Student: The target is the Restriction system protein Mrr-like N-terminal domain-containing protein from Verrucomicrobiota.

Target sequence: MTTLHIDSLVALGAAGDFGLPLDTLLADLRRGRHRSLAQPQCEKALRDLADRSLAAPYESELGVARWRITARGRSALAEEGVG

Starting minibinder: SARVARIVKKEMKEIRKAAKKAESEEQVRKIKEFYKKLIAAYKKKGGDDAKIYKEMARLMKELDEKEARLRKREEAERQ

Tutor: All structures here are computer models, and every effect on binding is predicted by evaluating them, not measured.

Student: What comes of mutating the binder's E to D at position 11?

Tutor: The modelled interface improves, and this candidate becomes the template. In the binder's first helix, E11 lies against the target's F18 and forms a salt bridge with its R66. The shorter D11 gives up F18 but keeps the bridge, so it may hold that charge pair with less flexibility.

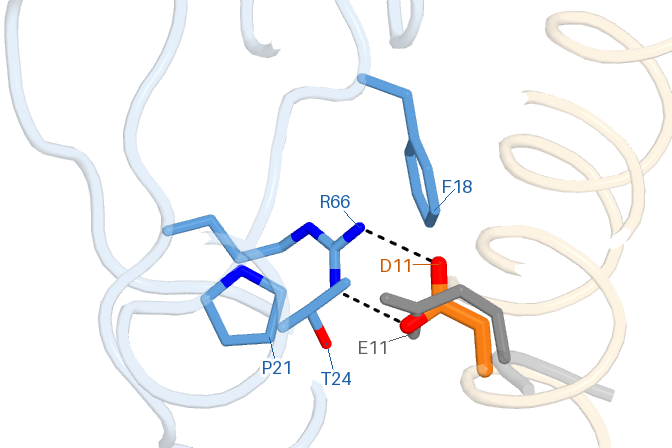
E to D at position 11 near the target's F18, P21, T24 and R66, with the old side chain gray, the new one orange and target residues blue. In every panel, a dashed line is a polar contact in that particular model; the text follows the consensus of the predictions, so the two can differ.

Student: How about K to I at position 30 with L to Y at position 38?

Tutor: The modelled interface deteriorates, so neither is kept. In the second helix, I30 rests on the target's E61, which K30 only grazes, and Y38 meets the target's F18 as L38 does. Elsewhere, the binder's R6 loses its salt bridge to the target's D28, and its R3 leaves the target's A14. The binder may sit differently, but either mutation could be responsible.

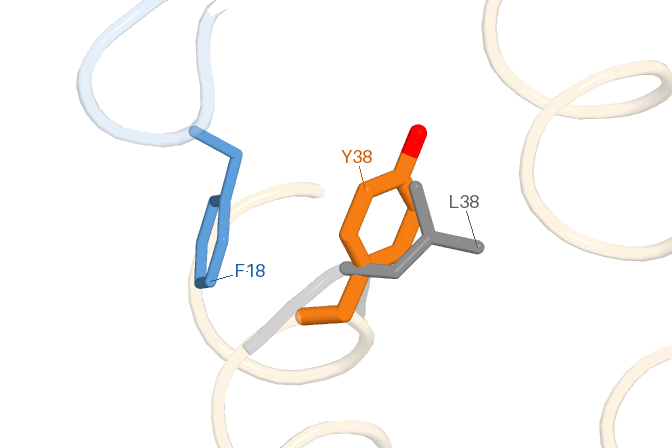
L to Y at position 38, beside the target's F18.

Student: And R to K at position 3, plus E to D at position 33?

Tutor: This pair makes the modelled interface deteriorate sharply. K3, in the first helix, retains arginine's contact with the target's A14 and its salt bridge to D28. D33, in the second, no longer reaches the target's E61, losing some packing but also a like-charge pairing. These contacts don't explain so large a drop.

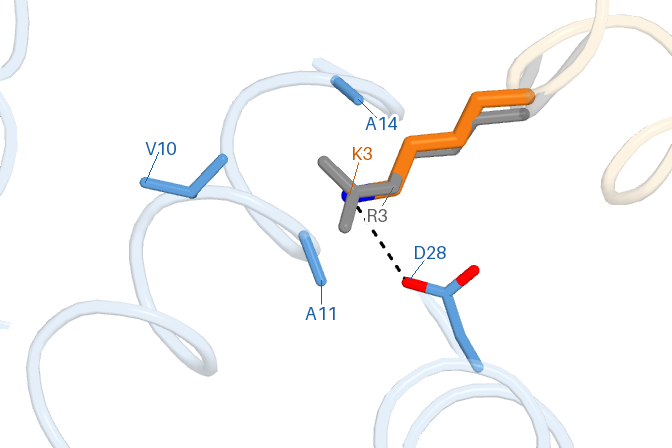
R to K at position 3, with the target's V10, A11, A14 and D28.

Student: What about R to Y at position 3 and I to W at position 7?

Tutor: Again the modelled interface deteriorates badly. Y3 touches the target's A14 and D28 but cannot form a salt bridge. W7, in the first helix, adds the target's A15 and F18 to isoleucine's contact with L20, while the binder's K45 slips off the target's A14. The missing charge or tryptophan's bulk could be the cost.

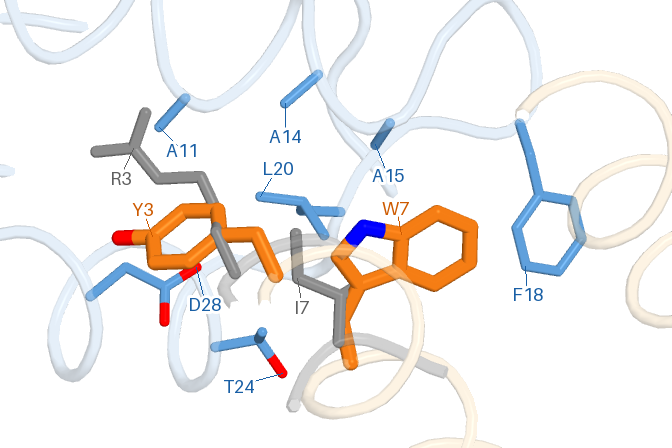
R to Y at position 3 and I to W at position 7, among the target's A14, A15, F18, L20 and D28.

Student: Suppose we take R to K at position 6 and I to L at position 7.

Tutor: A large deterioration of the modelled interface follows. In the template, R6 bridges to the target's D28 and lies against its R31, while I7 meets its L20. The candidate has no reliable placement on the target, so its contacts can't be read. Both mutations preserve chemical character, suggesting that shape matters at one or both positions.

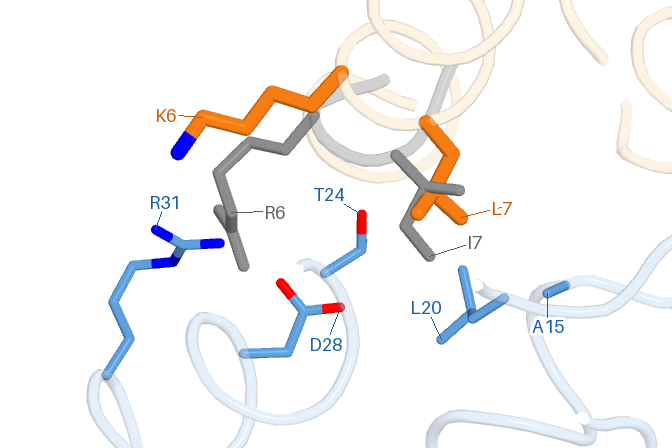
R to K at position 6 and I to L at position 7, near the target's L20, T24, D28 and R31.

Student: What does E to L at position 67 do?

Tutor: It improves the modelled interface and joins D11 in the template. Neither residue at this third-helix position touches the target consistently, and the binder's F34 even loses contact with the target's E61. Leucine might steady the binder's fold, but the contacts offer no explanation.

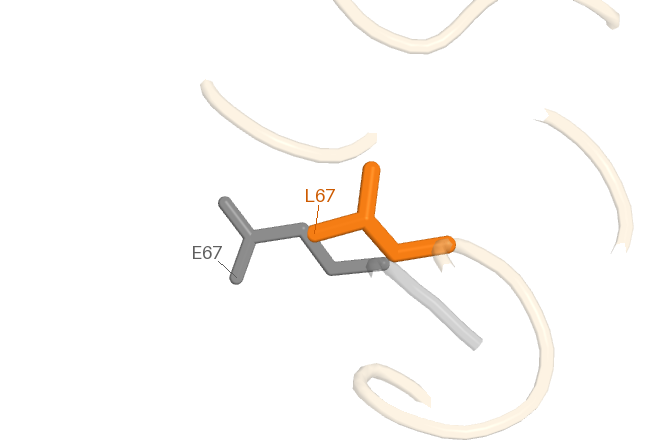
E to L at position 67, with no target residue close enough to draw.

Student: And K to R at position 21?

Tutor: The modelled interface is essentially unchanged, and the template stays. Both side chains put a positive charge on the first helix without making lasting contact with the target.

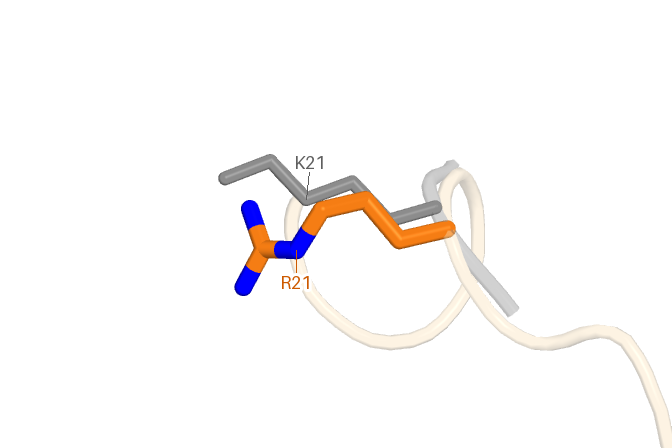
K to R at position 21, with no target residue nearby.

Student: What about its neighbor, K to R at position 20?

Tutor: The modelled interface holds level, so K20 remains. Neither residue engages the target. Elsewhere, the binder's I7 gains the target's T24, while its R3 and K45 leave the target's A14, and K45 loses a hydrogen bond to the target's G13 backbone. Those contacts may be dispensable.

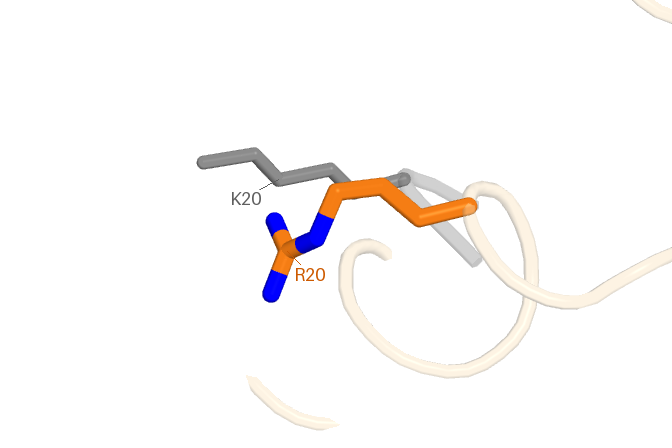
K to R at position 20, with no target residue in drawing range.

Student: How does K to N at position 10 fare with K to M at position 45?

Tutor: The modelled interface deteriorates, and both are dropped. K10, in the first helix, forms a salt bridge with the target's D23, whereas neutral N10 merely brushes its T24. In the second helix, M45 trades lysine's contacts with the target's G13 and A14 for packing against A15. The lost bridge is a plausible cause, though it isn't isolated.

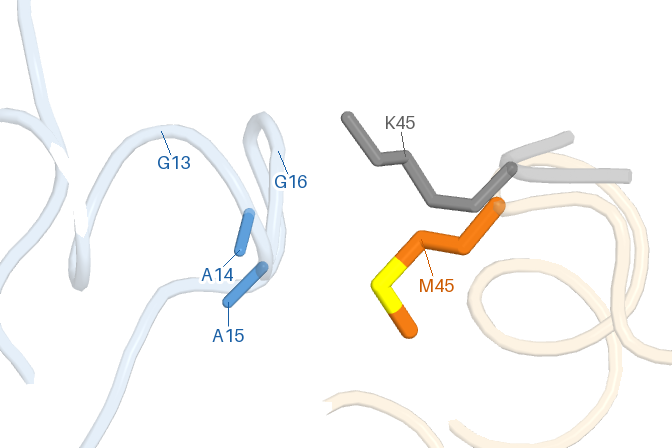
K to M at position 45, beside the target's G13, A14, A15 and G16.

Student: And R to E at position 3 with A to V at position 41?

Tutor: Here the modelled interface deteriorates severely, with no dependable binding arrangement. The template's R3 pairs with the target's D28, which glutamate would be expected to repel. A41, in the second helix, sits against the target's F18, where valine might be crowded.

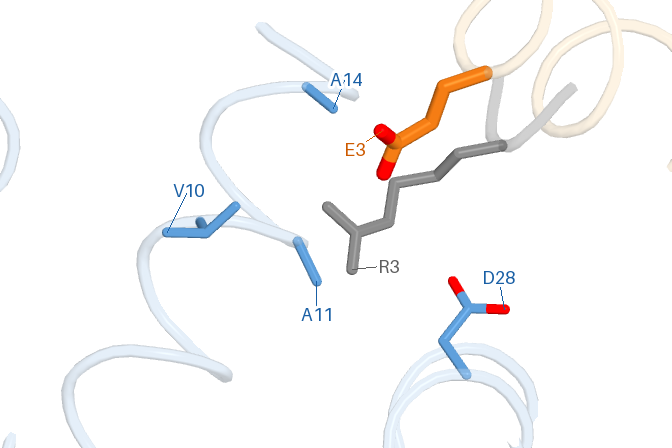
R to E at position 3, near the target's V10, A11, A14 and D28.

Student: What happens with R to E at position 3 alone?

Tutor: The modelled interface deteriorates steeply here too, and the binder's placement is again uncertain. Reversing this charge is enough by itself, probably because attraction to the target's D28 becomes repulsion. That leaves the effect of V41 unknown.

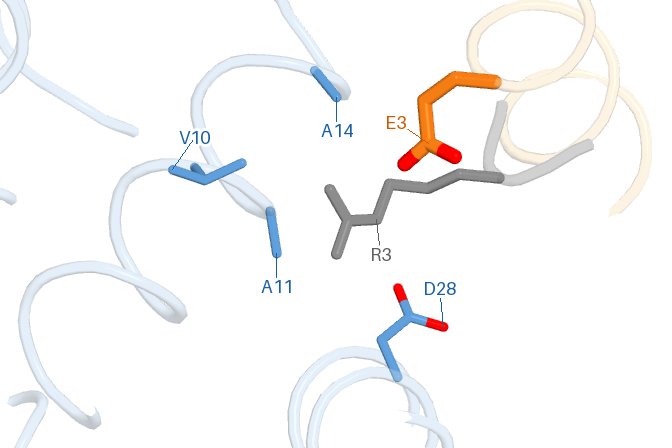
The single mutation R to E at position 3, with the target's V10, A11, A14 and D28.

Student: How about K to E at position 10 and K to H at position 45?

Tutor: They bring a large deterioration in the modelled interface. E10 loses the salt bridge to the target's D23 and hardly reaches its T24. H45 lies against the target's G16 in place of G13 and A14. The drop exceeds that with N10, consistent with an acid being unwelcome near D23, although position 45 differs too.

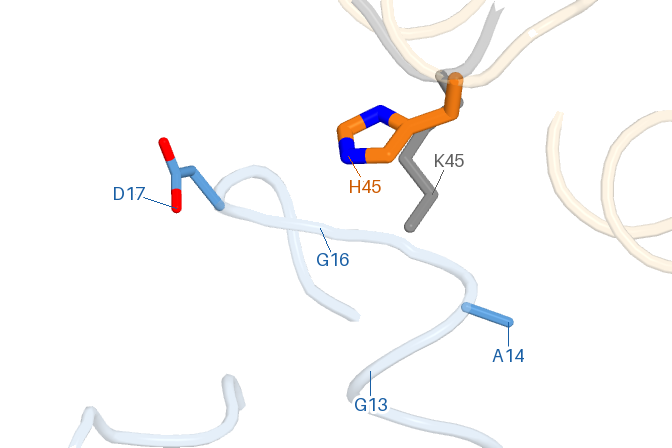
K to H at position 45, beside the target's G13, A14, G16 and D17.

Student: What of I to F at position 7 with Y to H at position 35?

Tutor: The modelled interface improves, and both enter the template. Where I7 meets only the target's L20, F7 also covers A15, T24 and D28. The binder's R3 shifts from the target's A14 to A11, and its F34 regains the target's E61. Position 35, in the second helix, has no stable target contact either way. The phenyl ring filling this patch is the likelier cause, but H35 may contribute.

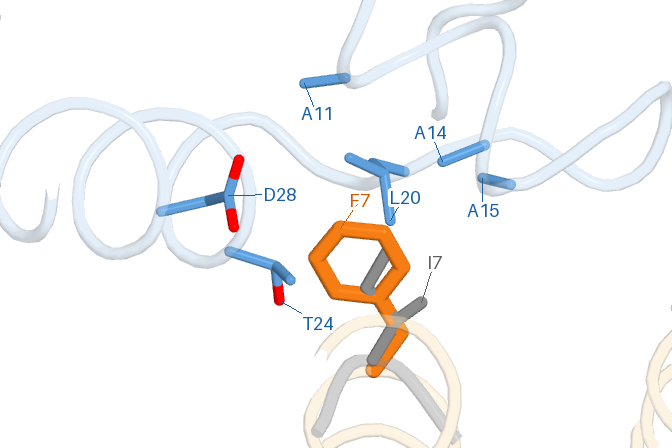
I to F at position 7, among the target's A15, L20, T24 and D28.

Student: And K to N at position 45?

Tutor: There is no appreciable change in the modelled interface, so K45 stays. N45 hydrogen-bonds to the target's backbone at A15 instead of G13 and gives up packing on A14. Charge seems unnecessary here, which casts more suspicion on position 10 in the earlier pairs.

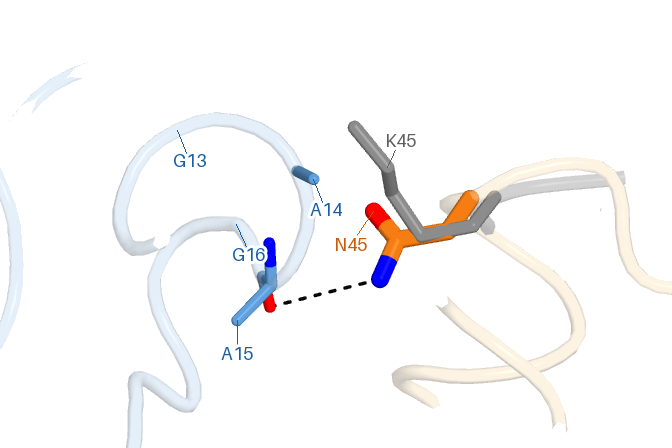
K to N at position 45, near the target's G13, A14, A15 and G16.

Student: What does E to R at position 33 do?

Tutor: The modelled interface stays about the same, and E33 is retained. E33 rests against the target's E61, while R33 scarcely touches it. An opposite charge apparently gains little without forming a salt bridge.

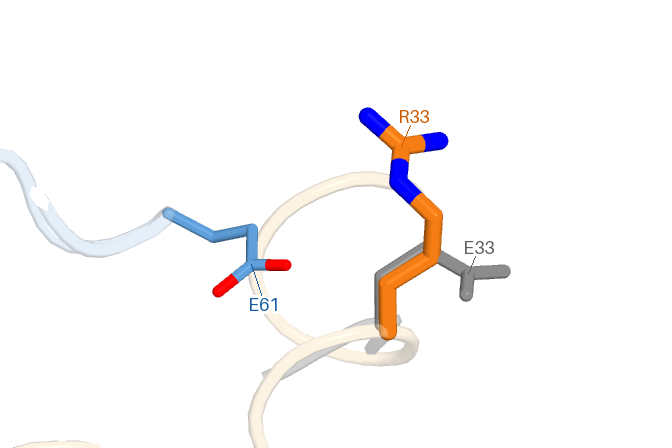
E to R at position 33, beside the target's E61.

Student: And F to I at position 34?

Tutor: The modelled interface deteriorates greatly. From the second helix, F34 spans the target's F18, S60, E61, L62 and R66, but I34 reaches only E61 and L62. The binder's I31 and K37 also lose packing against the target's L62 and E61, respectively. The broad ring seems to anchor this region in a way a smaller, branched side chain cannot.

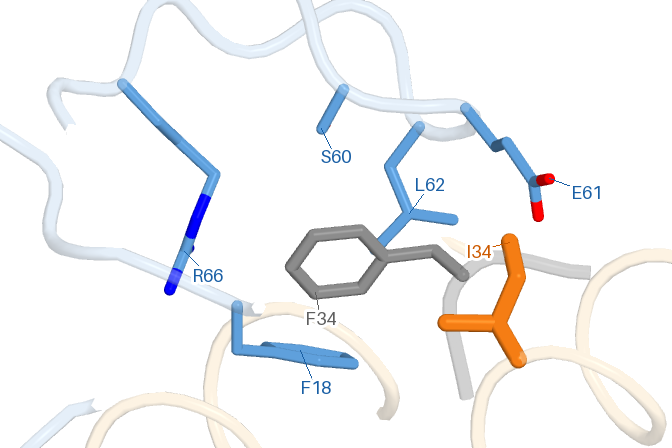
F to I at position 34, among the target's F18, S60, E61, L62 and R66.

Student: Which design comes out best overall?

Tutor: The template with F7, D11, H35 and L67. Its modelled interface is confidently predicted and greatly improved over the start.

Final sequence: SARVARFVKKDMKEIRKAAKKAESEEQVRKIKEFHKKLIAAYKKKGGDDAKIYKEMARLMKELDEKLARLRKREEAERQ

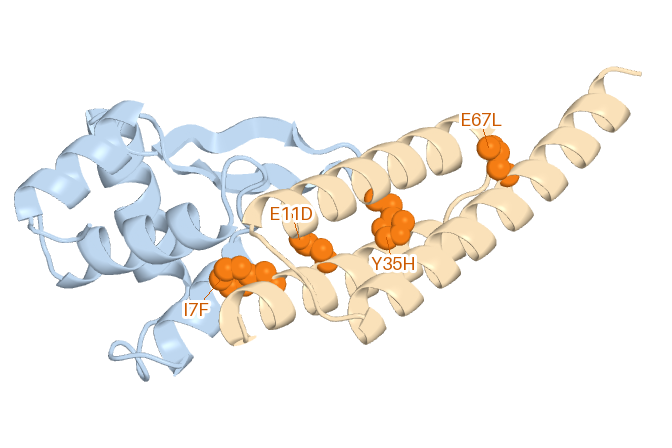
The whole final complex, with the target pale blue, the binder pale orange and side chains that differ from the start as orange spheres.

Student: So what does this target want from a binder?

Tutor: The predictions favor two aromatic anchors: F34 against the target's F18, L62 and R66, and probably F7 over its A15, L20 and T24. Around them, they favor complementary charges, with the binder's R3 facing the target's D28, K10 facing D23 and the short acid D11 facing R66. The binder's K37 also bridges to the target's E61, and its L38 and A41 help cover F18, though none is varied alone. Leucine is favored at position 67 for unclear reasons, while positions 20, 21, 33 and 45 each tolerate an alternative.

The predictions argue against an acid at position 3, a smaller, branched side chain at 34 and, less directly, losing the positive charge at 10. Even conservative mutations at 3, 6 and 7 call for caution, since the paired candidates containing them fare much worse.